# Substitutions in an antibody Fv against a PRC-barrel protein

The surface this antibody covers, on a PRC-barrel domain-containing protein from Pseudohalioglobus lutimaris, combines strands bearing leucines and isoleucines with loops bearing arginine, glutamine, proline and glycine. Nothing here has been assayed: structures and binding effects alike are model predictions.

Target, possibly one domain of the protein: MYLMKKQQPVVTSITRARFPQKRKLLGLRGRQLGDVECCGIDLRSGEVKYIELTTPGQNIRIAWCRVGIDEPSGAFRLLGDAGYN

Starting Fv: VH: QVQLQQPGAELVKPGASVKLSCKASGYDFADYFTNWVKQRPGQGLEWIGNVLAVLRNINYNEKFKNKATLTVDTSSSTAYMQLSSLTSDDSAFYYCVREDYDSKFYWGQGTLVTVSA VL: EIVMTQAAPSVPVTPGESVSISCRSSKSLLSSSGITYLNWFLQRPGQSPQLLIYRASNRASGVPDRFSGSGSETAFTLRTSRVEAEDVGVYYCMQLASLPWTFGSGTKLELK

Predicted structure:
Amino acid sequence: MYLMKKQQPVVTSITRARFPQKRKLLGLRGRQLGDVECCGIDLRSGEVKYIELTTPGQNIRIAWCRVGIDEPSGAFRLLGDAGYN
Amino acid sequence: QVQLQQPGAELVKPGASVKLSCKASGYDFADYFTNWVKQRPGQGLEWIGNVLAVLRNINYNEKFKNKATLTVDTSSSTAYMQLSSLTSDDSAFYYCVREDYDSKFYWGQGTLVTVSA
Amino acid sequence: EIVMTQAAPSVPVTPGESVSISCRSSKSLLSSSGITYLNWFLQRPGQSPQLLIYRASNRASGVPDRFSGSGSETAFTLRTSRVEAEDVGVYYCMQLASLPWTFGSGTKLELK
């Protein structure tokens, strides 16, 4: 419990959290793009803000609004009109 | 069968630009990183950058960010690299290379760029 | 950026011998998920590079089992037993642990 002499606003922060088990991320046509081991969570609201796709040498953040669940497998899946033009 | 088709050679003048193509077939082009690698005769290999089209993810080696511009056309399954302000130091083989999440690489045959007045 | 060092610029070999090629990195290539991001490529004369070994120890599809990779964190070895004429070329190590990707300077395998 913090001391009364210091008044600081509650700062909403996104905390990186690791999933207990990694999940696949599937592309628009169902090919596995990689694994998701981590996500970003807003601790105040409990909302997931992004997932991280693990690729060699980098983790790519993908906004949660671009992600759905592939119901048969339970894997993450990209939504919408991404890069297939 | 997986293929990355590149033109064999390009002859260009100093100060000009060139746009190199890499036509992919036999796989879902937008789901893979396409990398570009430079090889000068006798000087080994340098990574230039890559693109993952489905996520609009583009990465550049800092050494090349003012030299190379990477684009893709997913409708034609073609990756492009434009090299600008060409000098003799840009004369080299340029490879396009498919990379997957599993760290496997599949190389094109390369384009020999020759910059000569 | 991670510097990749191949100390031997060439290795002379007689067909049928076993040979080892060394590669070192300036930083660990071991990821937090336990993956070692080190690839080996062979570039035969007049050809583009060909993947031999990925993730330090896995043979790529179609690569003969006489090729093997080993090593940990910063020190890596490519070994080929019973060297054949088709094994002549330049061998490169490459790290994929941190952008930008970087290559060793290459080790040329030459017939004596």

HC and LC mark the binder's heavy and light chains, each numbered sequentially. Every round is compared with the parent, the best design so far, and its substitutions carry forward only where stated.

## Round 1: HC L52N and HC N57D

Problem: What follows from HC L52N with HC N57D?

Solution: The pair is predicted to be severely damaging. In the parent, HC N57 rests on target I60, while HC L52 has no steady partner. The variant cannot be placed reliably. Charge beside isoleucine may be costly, but either substitution could be responsible.

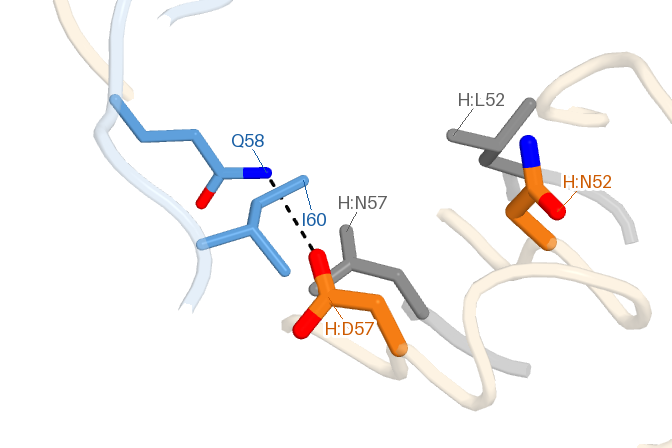
HC L52N and N57D near target Q58 and I60, with old side chains gray, new ones orange and target residues blue. Each close-up shows one of several predicted models, with close polar atoms joined by dashes; the text goes by what most predictions agree on, which may be fewer bonds.

## Round 2: HC D31T

Problem: How does HC D31T fare?

Solution: It is predicted to be damaging. The aspartate lies against target R31 and L33, with a backbone hydrogen bond to R31. Threonine yields no dependable pose; perhaps its branched side chain disturbs this loop.

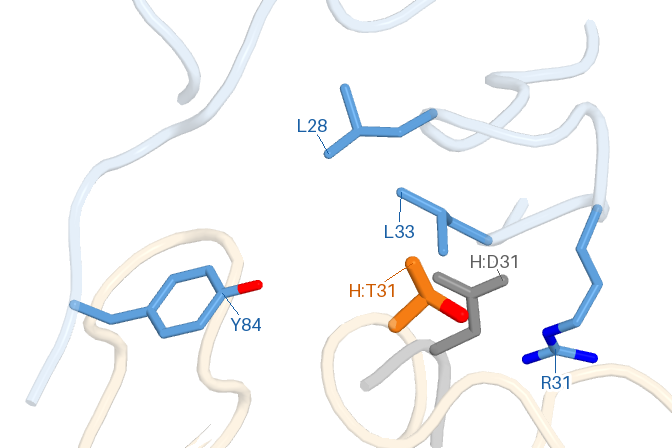
HC D31T with target L28, R31 and L33.

## Round 3: LC A97V

Problem: What does LC A97V do?

Solution: Valine is predicted to be tolerated. Like alanine, it only grazes target G57, suggesting spare room here.

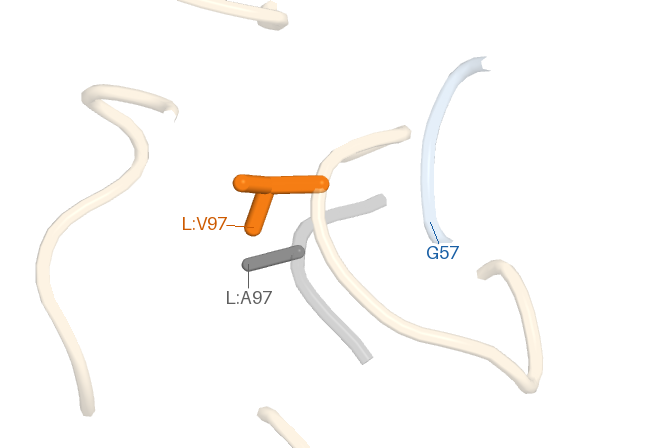
LC A97V beside target G57.

## Round 4: HC Y101S

Problem: What is the effect of HC Y101S?

Solution: The prediction is a damaging one. Tyrosine leans on target Q32, whereas serine merely brushes target R31, probably too short to replace the ring's broad surface.

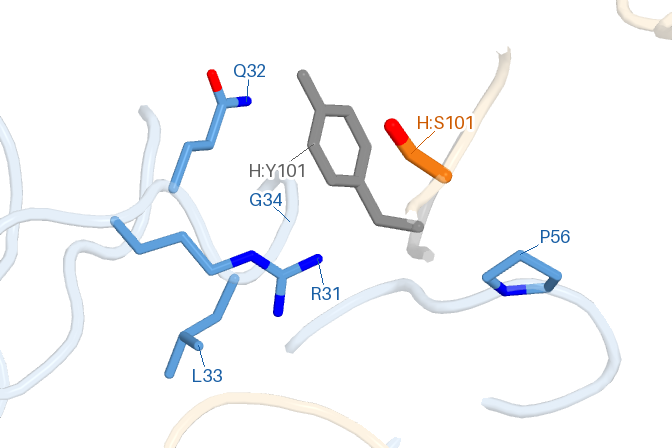
HC Y101S with target R31, Q32 and L33.

## Round 5: LC W101F

Problem: How does LC W101F compare with the parent?

Solution: It is predicted to be highly advantageous and carries forward. Tryptophan covers target P56 and G57; phenylalanine keeps only P56. However, HC E99 now meets target P56, LC L99 reaches target G57, and HC R56 forms a salt bridge with target D81. Target R31 loses its hydrogen bond with HC D31 and its packing with HC Y32. The smaller ring may let its neighbors settle around the proline loop.

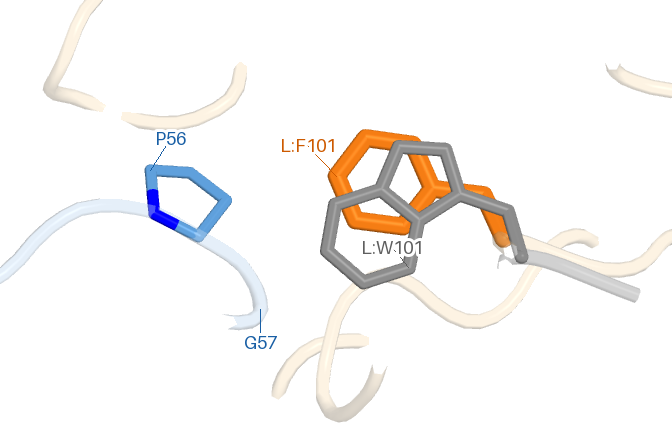
LC W101F with target P56 and G57.

## Round 6: HC V54H and HC E99R

Problem: What happens when HC V54H accompanies HC E99R?

Solution: Together they are predicted to be severely damaging. HC V54 nestles among target L28, L33 and L78, and HC E99 touches target P56. No credible pose remains afterward. A polar ring among leucines and a reversed charge are both plausible causes.

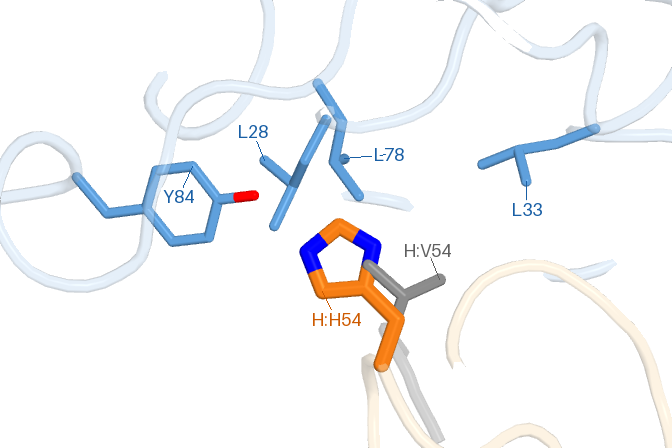
HC V54H, overlaid on the parent's pose, with target L28, L33 and L78.

## Round 7: LC S33N

Problem: What comes of LC S33N?

Solution: Asparagine is predicted to be damaging. Serine skims target E37, and asparagine adds only a faint touch on target T54. Meanwhile HC D28 loses its packing on target R29, and HC E99 on target P56, hinting that the larger residue shifts the binder.

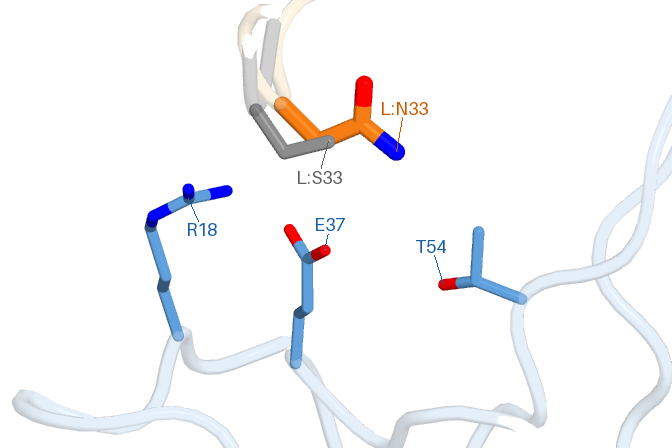
LC S33N with target R18, E37 and T54.

## Round 8: HC L55W and HC Y101L

Problem: How do HC L55W and HC Y101L fare together?

Solution: The predicted effect is severely damaging. HC L55 fits against target I60, I62 and L78, while HC Y101 lies along target Q32, L33 and G34, hydrogen-bonding to Q32. The variant's placement is uncertain. Tryptophan may overfill the hydrophobic patch, and leucine lacks tyrosine's ring and hydroxyl, but their effects cannot be separated.

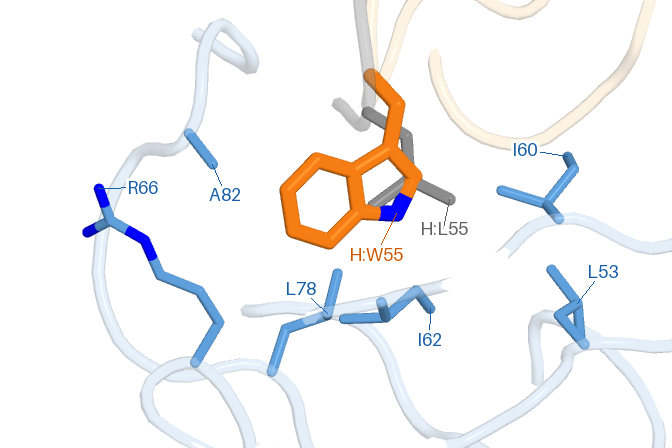
HC L55W with target I60, I62 and L78.

## Round 9: LC S33R

Problem: What does LC S33R bring?

Solution: Arginine is predicted to be severely damaging. It turns serine's faint contact with target E37 into packing and a salt bridge, yet HC E99 leaves target P56 and HC Y101 loses its hydrogen bond to target Q32. As with asparagine, added size here seems to disturb contacts elsewhere.

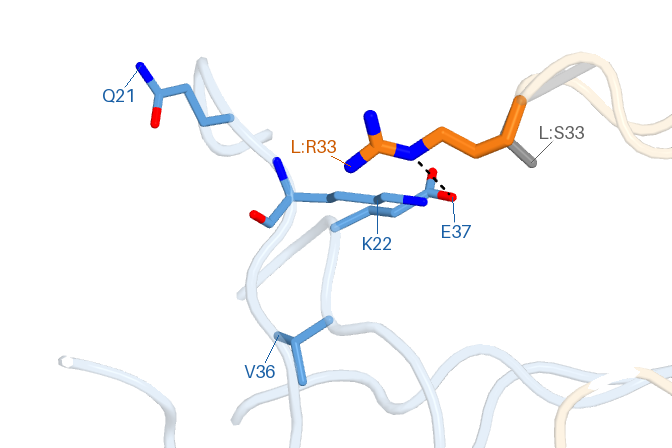
LC S33R with target K22, V36 and E37.

## Round 10: LC L96I and LC A97I

Problem: Where do LC L96I and LC A97I leave the design?

Solution: About level, as the pair is predicted to be tolerated. LC I96 preserves leucine's packing on target P56 and its backbone hydrogen bond with target G57, which needs no side-chain atoms. LC I97 stays marginal. LC F101 gains target G57, while LC L99 loses target Q58.

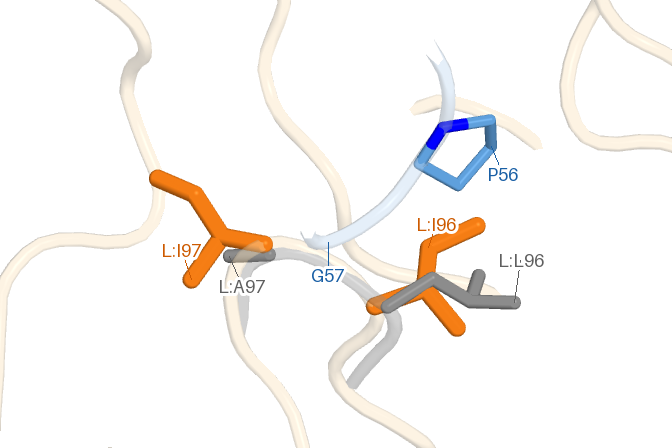
LC L96I and A97I with target P56 and G57.

## Round 11: HC N59H and LC A97S

Problem: What results from HC N59H with LC A97S?

Solution: This combination is predicted to be severely damaging. Histidine hydrogen-bonds to target Q58, which asparagine only grazes, but Q58 loses its bond to HC N57 and its packing with LC L99. HC E99 also leaves target P56. LC S97, like alanine, hardly reaches target G57. Histidine may displace better partners, though serine could contribute.

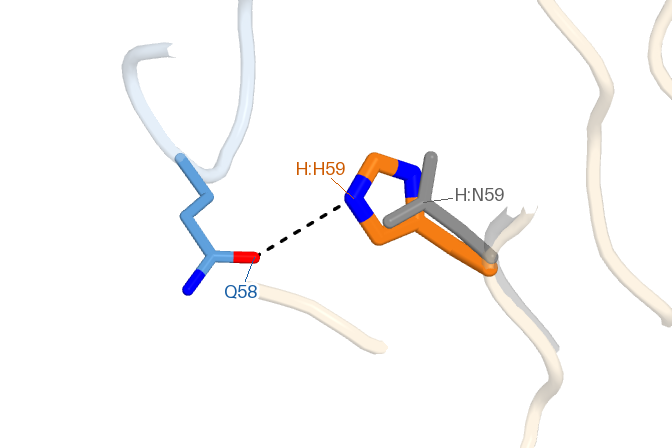
HC N59H beside target Q58.

## Round 12: HC N57S and HC Y101H

Problem: How does the design respond to HC N57S and HC Y101H?

Solution: The two are predicted to be damaging. Serine gives up asparagine's hydrogen bond to target Q58 and packing on target I60. Histidine still covers target Q32, L33 and G34, without tyrosine's hydrogen bond. Among other shifts, the salt bridge from HC R56 to target D81 disappears. Both replacements may be too short for their polar partners.

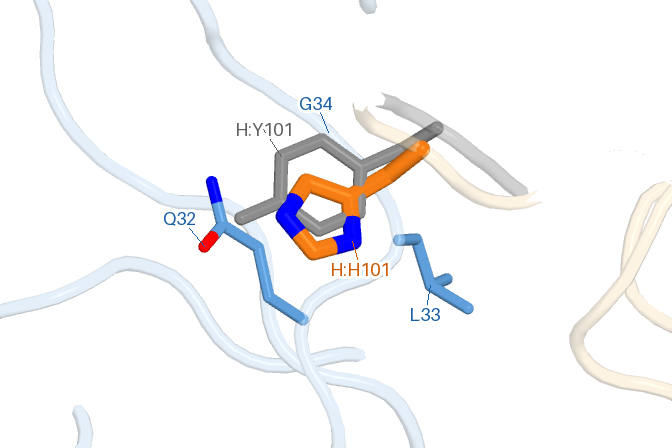
HC Y101H with target Q32, L33 and G34.

## Round 13: LC Y37W and LC A97V

Problem: What follows from LC Y37W with LC A97V?

Solution: The pair is predicted to be advantageous, and both join the parent. Tryptophan, like tyrosine, sits on target P56; valine, like alanine, grazes target G57, which LC F101 now contacts. Since valine alone changes little in an earlier parent, a broader aromatic face against proline is the likelier explanation, though tryptophan is untested alone.

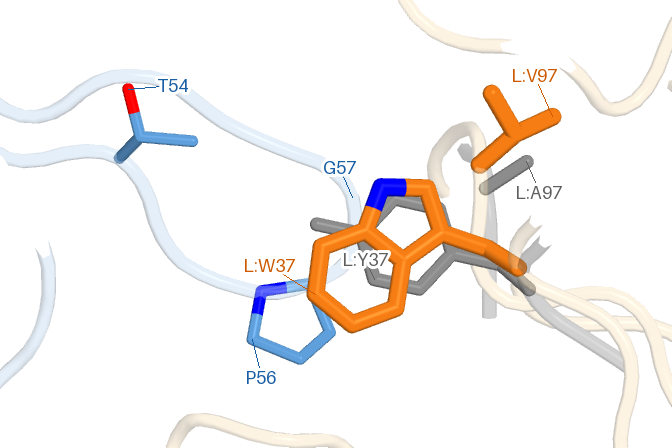
LC Y37W and A97V with target T54, P56 and G57.

## Round 14: HC R56S and LC L99Y

Problem: What do HC R56S and LC L99Y do?

Solution: They are predicted to be tolerated. In this parent HC R56 only brushes target Y84, so serine, with no steady contact, seems to forfeit little. Tyrosine retains leucine's packing on target G57 and Q58 and adds a hydrogen bond to Q58, without net gain for the pair.

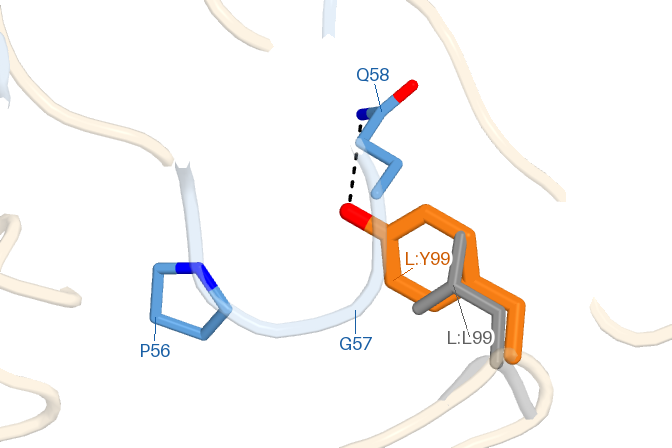
LC L99Y with target P56, G57 and Q58.

## Round 15: HC R56S and LC S98Q

Problem: What if HC R56S comes with LC S98Q instead?

Solution: This too is predicted to be tolerated. The slight touch on target Y84 goes, and glutamine, like serine, scarcely meets target G57. Both positions appear peripheral.

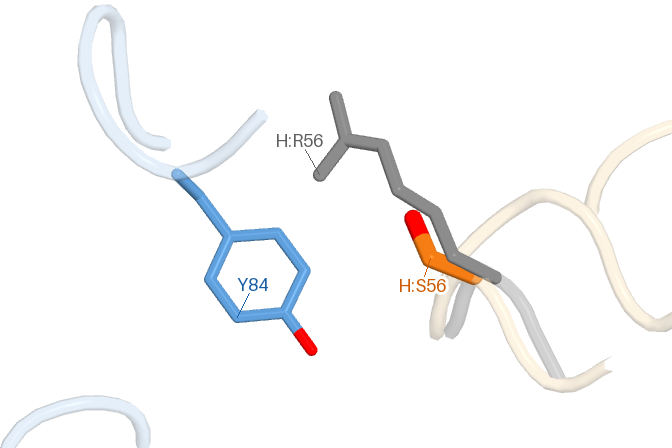
HC R56S near target Y84.

## Round 16: HC K104V

Problem: How does HC K104V fare?

Solution: The substitution is predicted to be tolerated. Neither residue steadily contacts the target, which may explain why the charge is dispensable.

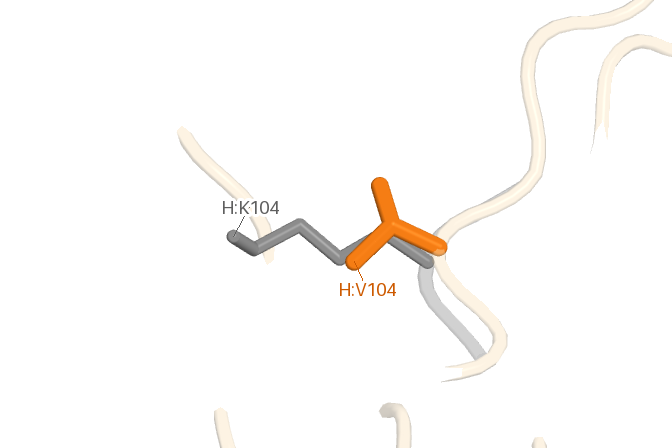
HC K104V, with no target residue close enough to draw.

## Round 17: HC S103F and LC L99S

Problem: What comes of HC S103F with LC L99S?

Solution: A severely damaging effect is predicted. Phenylalanine presses on target P56, which HC S103 only skims. However, LC S99 loses leucine's packing on target G57 and Q58, and HC N57 loses its bond to Q58. Lost support for Q58 or crowding at the proline could be responsible.

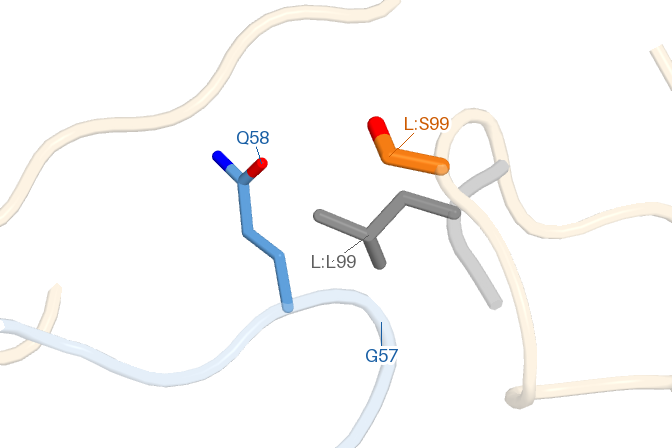
LC L99S with target G57 and Q58.

## The final design: LC Y37W, A97V and W101F

The best design comes from round 13. It is predicted to be far better than the start, with a confidently modelled interface.

Final Fv: VH: QVQLQQPGAELVKPGASVKLSCKASGYDFADYFTNWVKQRPGQGLEWIGNVLAVLRNINYNEKFKNKATLTVDTSSSTAYMQLSSLTSDDSAFYYCVREDYDSKFYWGQGTLVTVSA VL: EIVMTQAAPSVPVTPGESVSISCRSSKSLLSSSGITWLNWFLQRPGQSPQLLIYRASNRASGVPDRFSGSGSETAFTLRTSRVEAEDVGVYYCMQLVSLPFTFGSGTKLELK

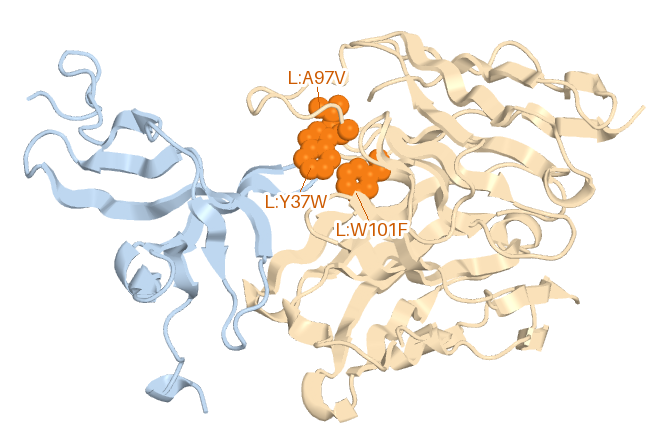
The final complex, target pale blue and binder pale orange, with LC Y37W, A97V and W101F as orange spheres.

## What this target wants

The predictions favor enclosing target P56 and G57 with aromatic LC W37 and F101, aliphatic LC L96 with its backbone hydrogen bond, and HC E99. LC position 99 appears to need bulk, either leucine or tyrosine.

On the strands, they favor keeping aliphatic HC V54 and L55 against target L33, I60, I62 and L78, with HC D31 beside target L33. HC Y101 and N57 combine packing with hydrogen bonds to target Q32 and Q58, respectively.

They disfavor enlarging LC S33, shrinking HC Y101 and placing threonine at HC position 31. Paired substitutions also caution against large rings at HC positions 54 and 55. A new salt bridge or hydrogen bond need not improve predicted binding when established contacts are lost with it.